The target is a phosphoserine phosphatase from an unclassified Clostridium.

Target sequence: MKNLKLVCFDLDDTLIREIHSVMLPCILNGKEKEHSLIQEQEEKGLLDYISADYLRSELLLGLEECKIAQSFLEIAKPLKNIKSVVEALHEQNIKCIVITVGPKQVAKVVCDIWGFDYYYGSDYEVVEGVFTGKILNYIGAEQKIECLQDFCSQGDYNSN

Starting binder: MIIIAVTYRKVGGTLHITAERITNDGDGVFDDDERAAIAFRARLARILMDDDDDDDEDLTINATLVMDD

Predicted complex (target, then binder):
Amino acid sequence: MKNLKLVCFDLDDTLIREIHSVMLPCILNGKEKEHSLIQEQEEKGLLDYISADYLRSELLLGLEECKIAQSFLEIAKPLKNIKSVVEALHEQNIKCIVITVGPKQVAKVVCDIWGFDYYYGSDYEVVEGVFTGKILNYIGAEQKIECLQDFCSQGDYNSN
Amino acid sequence: MIIIAVTYRKVGGTLHITAERITNDGDGVFDDDERAAIAFRARLARILMDDDDDDDEDLTINATLVMDD
């Protein structure tokens, strides 16, 4: 008998709508217009999404990381019943995690608010609490399965 | 382990479910346990979507299910 052990959620367009995980800190840093220009080029096929993400990361230069948690619920458009669903999964002894291409710092806020068990996201560099505009470790769409397999192979999932 | 990618899409009050086994198993037929997991997760998808006060809004939830084999 096969049992459901883990549910993995996307962040953008799944748990939060319209304002994506990298757009939210761009808005907080006053860079919404610059974000829109990058998005337009990506939509025209002039930038692949990875190149676009590296450009979007530069827009975060100087933003205090703590502002994401402080402003997330004021700006983001999350689904309303996320907490109830996380609780239902946990009641059935099922782990739930978030995997995103976007900034891991946003995924962390989502986990803190709704109680997800773990998160993976691209490592947007923060030094002394401030974004530097660099991405240290990029997680693209093709790496999401690797993150899932990594979680399942760690002691967090397969504890004795 | 068995990995199933599922999209739950609400259109006009109807929930559409698209599922694909990623582990490259066979002819794409889901067994009883796999169908039960997809159905259980569909109930949770309805909960996520049902308390959205905008009834005419189309919603999509992407989830990946991991089952032991």

All structures and changes in binding described here were computed, not measured.

Trial 1, T23S/A63V, scored level with the starting design, its parent. Neither threonine nor serine at binder loop position 23 held a steady contact. Where Ala63, in the binder strand that pairs with the target, had only grazed the surface, valine packed against the target's Val7 and Phe9. The binder's Phe40 meanwhile lost the target's Leu4 and Ile94, which may have offset the gain.

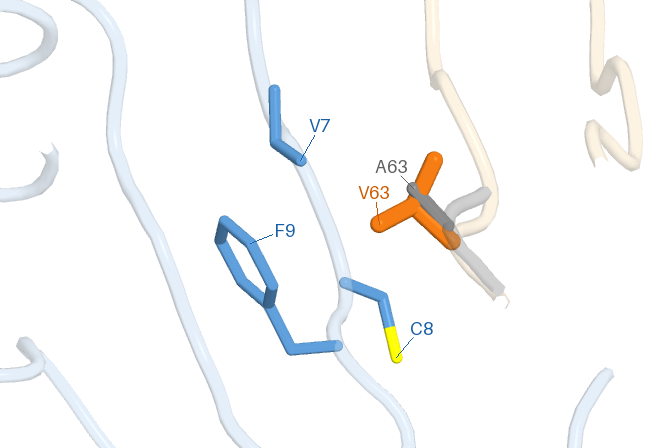
A63V beside the target's Val7, Cys8 and Phe9, with the old side chain gray, the new one orange and target residues blue. Each close-up shows one of several predicted models, with close polar atoms joined by dashes; the discussion ignores those that don't recur across predictions.

Trial 2, D33Q/T60Q, was predicted to impair binding. In the binder's helix, Gln33 kept the aspartate's hydrogen bond to the backbone of the target's Lys2 but no longer packed against its Met1. Strand position 60 stayed marginal. Removing a negative charge beside a lysine may have hurt, as may the helix contacts lost at binder Phe40 and Leu44.

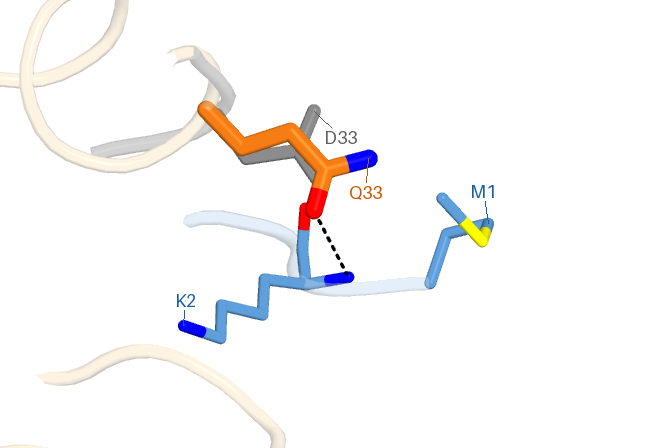
D33Q with the target's Met1 and Lys2.

With E34Q/F40V/N62S, in trial 3, the modelled interface deteriorated. Neutral Gln34 gave up a salt bridge to the target's Lys2. Phe40 had reached from the helix to the target's Leu4, Gln92 and Ile94, whereas the smaller valine met only its Met1. These losses probably outweighed the backbone pairing and packing that Ser62 gained with the target's Asp10.

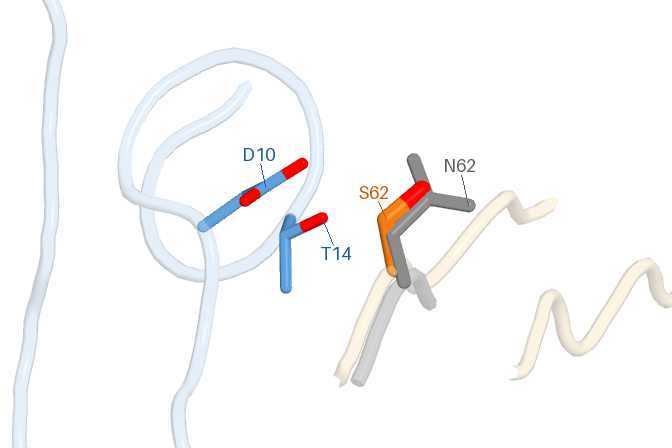
N62S with the target's Asp10 and Thr14.

Trial 4, D52P/T64V, was predicted to improve binding and became the parent. Loop residue Pro52 dropped the aspartate's salt bridge to the target's Arg17, while Val64 kept the threonine's backbone pairing with the target's Cys8. The contacts did not explain the gain. Proline may have stiffened the loop, or valine may have suited a greasy strand better, but neither was tested alone.

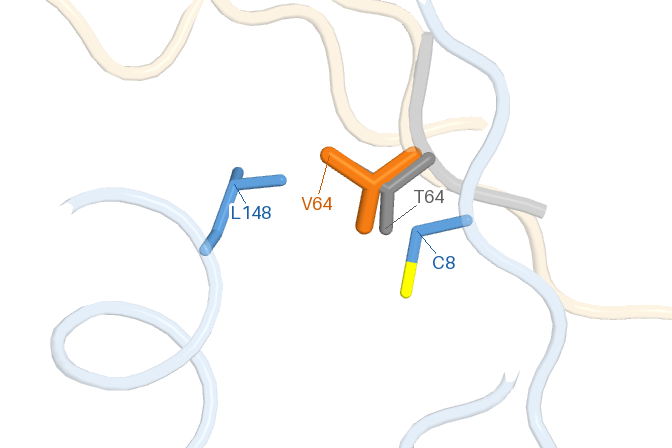
T64V with the target's Cys8 and Leu148.

In trial 5, A63V/D68S scored below the new parent. Val63 again packed on the target's Val7 and Phe9, and again binder Phe40 lost the target's Leu4 and Ile94. Near the end of the strand, Ser68 kept the aspartate's hydrogen bonds to the target's Asn3 but stopped packing against it. Either edit could have been responsible.

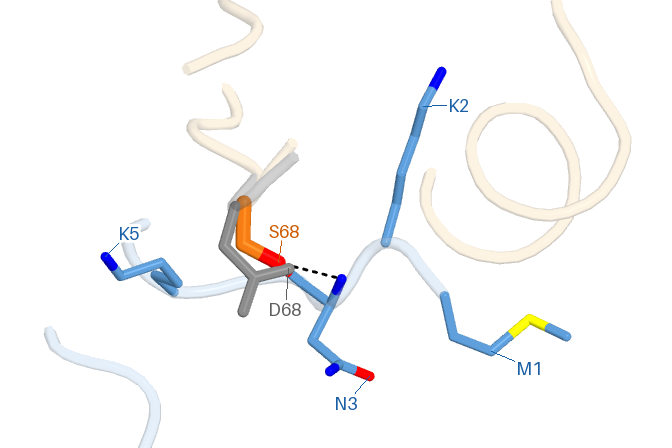
D68S with the target's Met1, Lys2, Asn3 and Lys5.

Trial 6, I47E/A63V, was predicted to diminish binding. Helix residue Ile47 had packed on the target's Asn81 and Val85. Glutamate retained Val85 and hydrogen-bonded to the target's Ser84, but lost the packing on Asn81, while Val63 made its usual contacts. A charge at the rim of a hydrophobic patch may have cost more in shed water than the new bond repaid.

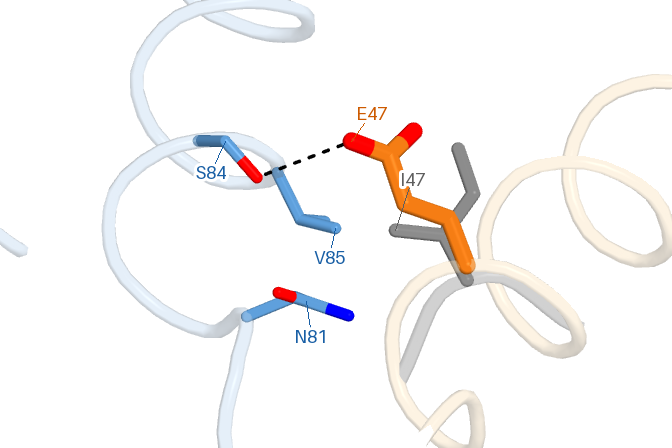
I47E with the target's Asn81, Ser84 and Val85.

I3V/I22P/D51S, trial 7, scored below the parent. Val3 still packed on the target's Leu148, but Pro22 lost a faint contact with its Ile145. Loop residue Ser51 barely reached the target's Lys80, with which the aspartate had packed and formed a salt bridge. That was the clearest loss, although the proline could also have strained the binder.

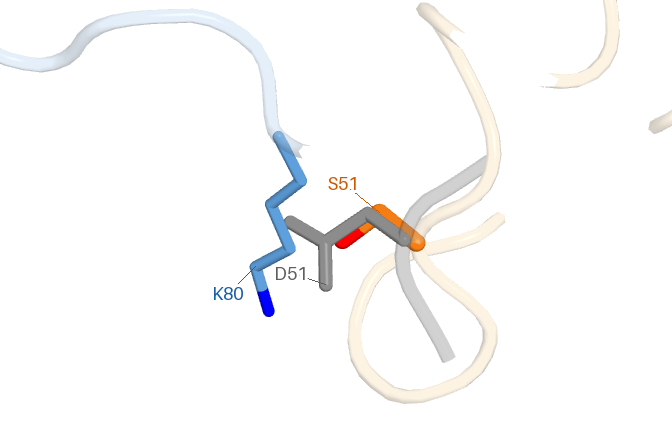
D51S with the target's Lys80.

The modelled interface deteriorated in trial 8, with D31S/E34D/M67F. Ser31 surrendered a salt bridge and most of its contact with the target's Lys2, and neighbouring binder Asp33 lost hold of that lysine too. The shorter Asp34 kept its salt bridge, and Phe67 covered the same target residues as methionine: Lys2, Asn3 and Leu4. A loosened acidic cluster around Lys2 was a plausible cause.

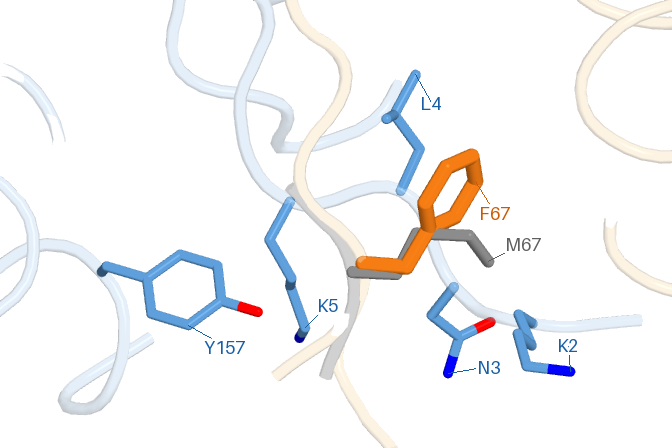
M67F with the target's Lys2, Asn3, Leu4, Lys5 and Tyr157.

Trial 9, E57A/A63K, scored far below the parent. Ala57 removed a loop salt bridge to the target's Arg17. Lys63 lay against the target's Val7 and Phe9, while binder Arg41 lost Phe9 and binder Phe40 lost the target's Leu4 and Ile94. Burying a positive charge in this hydrophobic patch was the likelier culprit, though the edits were not separated.

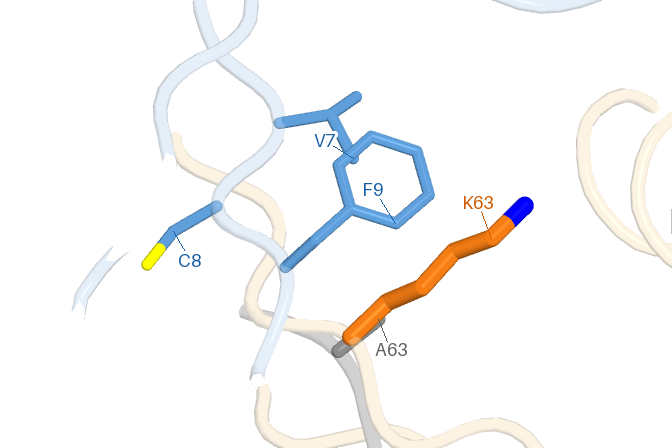
A63K with the target's Val7, Cys8 and Phe9.

E57K/D68Y left predicted binding about unchanged in trial 10. Lys57 also gave up the bridge to the target's Arg17, suggesting that its loss alone did not explain the previous drop. Tyr68 kept backbone pairing with the target's Asn3 and traded its other contacts there for the target's Cys152. Binder Asp33 gained hydrogen bonds as Asp31 left the target's Lys2, so gains and losses may have cancelled.

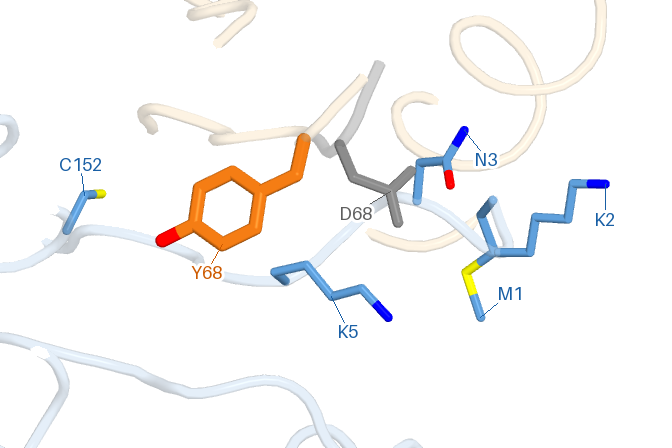
D68Y with the target's Met1, Lys2, Asn3, Lys5 and Cys152.

Trial 11, D53V/D68W, was predicted to impair binding. Val53 lost the aspartate's salt bridge to the target's Lys80 and found no steady replacement. Trp68 reached the target's Tyr157 but kept only backbone pairing with its Asn3. Since tyrosine had been tolerated there, the lost charge was a reasonable suspect, though tryptophan's extra bulk could not be excluded.

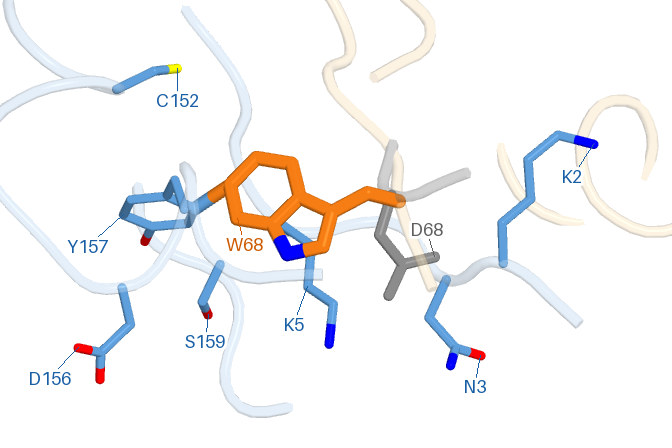
D68W with the target's Lys2, Asn3, Lys5, Cys152, Asp156, Tyr157 and Ser159.

Trial 12, R41M/M67L/D68S, was predicted to boost binding, and all its edits passed into the new parent. Helix residue Met41 packed on the target's Val7 and Phe9 as arginine had, but without bringing a charge to them. Leu67 preserved the methionine's contacts, and Ser68 kept only backbone pairing with the target's Asn3. Elsewhere, binder Leu59 gained the target's Leu79, and binder Ile61 its Phe9 and Thr14. Serine had already appeared in a lower-scoring design, so a better hydrophobic match at 41 was an attractive explanation, though not an isolated one.

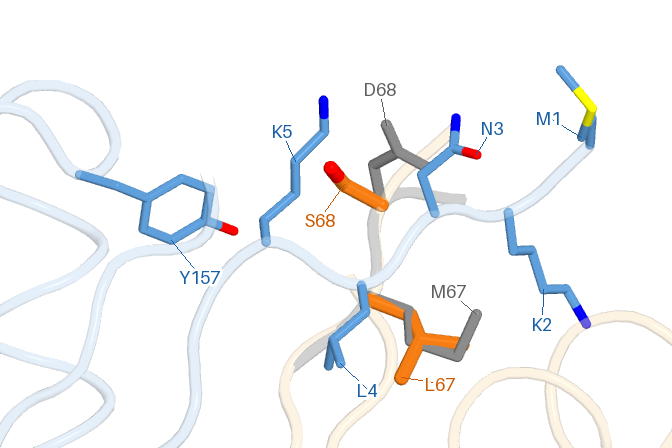
D68S and M67L with the target's Met1, Lys2, Asn3, Leu4, Lys5 and Tyr157.

In trial 13, D54R/A63V scored about the same as this parent. Loop residue Asp54 had made no steady contact. Arginine hydrogen-bonded to the backbone of the target's Lys77 and packed on its Arg17, at the price of bringing like charges together. Val63 again met the target's Val7 and Phe9, but binder Ile61 lost Phe9, so packing seemed merely redistributed.

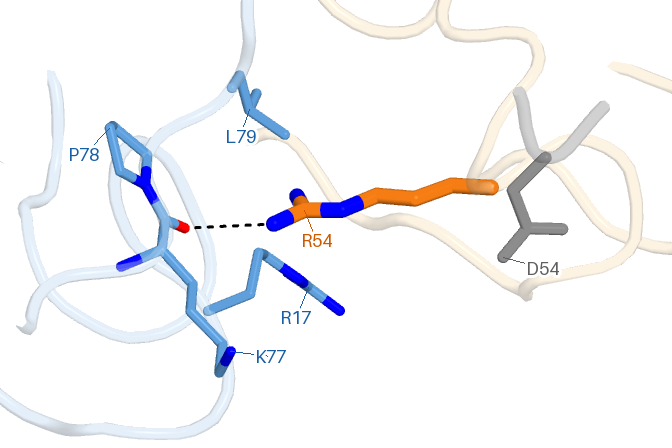
D54R with the target's Arg17, Lys77, Pro78 and Leu79.

Trial 14, D50N/V66F, made little difference to the modelled interface. Asn50 kept a hydrogen bond to the target's Asn81 that used the binder's backbone and so needed no particular side chain. Phe66 preserved the strand pairing and added the target's Cys152 to its Leu6 and Leu148. Binder Ile3 lost Leu148, however, perhaps displaced by the ring.

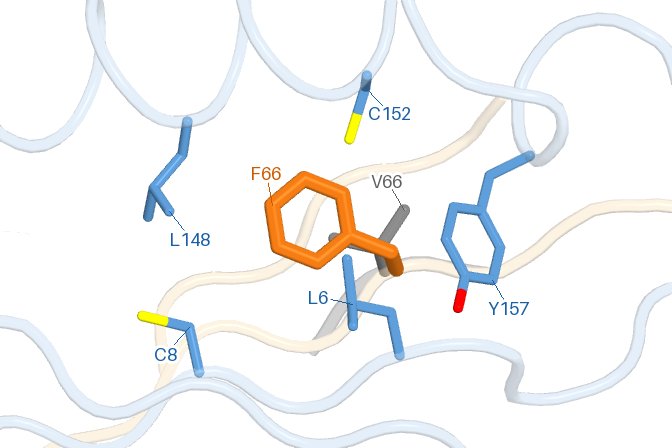
V66F with the target's Leu6, Cys8, Leu148, Cys152 and Tyr157.

I38V/D54R/A63V, trial 15, scored on a par with the parent. It differed from trial 13 only at helix position 38, where neither side chain steadily touched the target. Arg54 remained near the target's Arg17 without its hydrogen bond, and Val63 again gained packing on the target's Phe9 as binder Ile61 lost it.

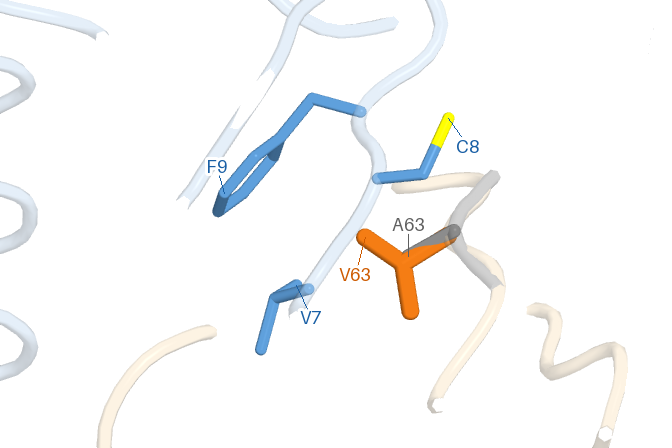
A63V with the target's Val7, Cys8 and Phe9.

Predicted binding held steady in trial 16, with L44M/D54R. Met44 kept the leucine's contact with the target's Val85 but lost its Leu89, which binder Phe40 picked up, possibly in compensation. Arg54 only brushed the target, suggesting that its earlier contacts were not dependable.

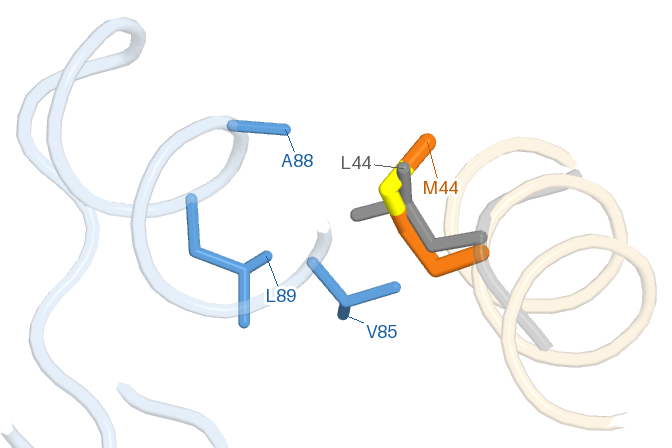
L44M with the target's Val85, Ala88 and Leu89.

The best design came from trial 12 and carried R41M/D52P/T64V/M67L/D68S. It scored far above the start, with a confidently predicted interface.

Final binder: MIIIAVTYRKVGGTLHITAERITNDGDGVFDDDERAAIAFMARLARILMDDPDDDDEDLTINAVLVLSD

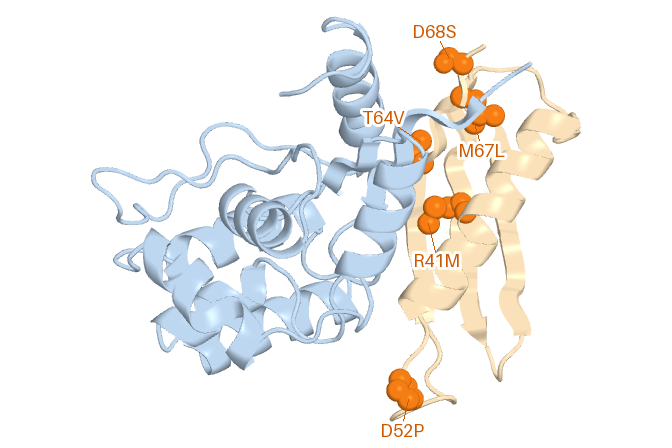
The final complex, with the target pale blue, the binder pale orange and the side chains changed from the start as orange spheres.

The predictions favored a binder strand, positions 62 to 68, paired through its backbone with the target between Asn3 and Asp10, with hydrophobic side chains at 64 to 67. Beside it, they favored a nonpolar helix face: Phe40 against the target's Leu4 and Ile94, Met41 against its Val7 and Phe9, and Leu44, Ile47 and Leu48 around its Val85. At the edges, they favored keeping acids at binder positions 31, 33 and 34 near the target's Lys2, and at 51 and 53 near its Lys80. Salt bridges to the target's Arg17 appeared dispensable.

Because edits came in groups, these preferences remain inferences. The changes to avoid were a charge at binder position 63 or 47, a smaller side chain at 40, and removal of those edge acids. Added bulk, whether Val63, Phe66 or an aromatic at 68, made new contacts but brought no predicted gain in the combinations tried.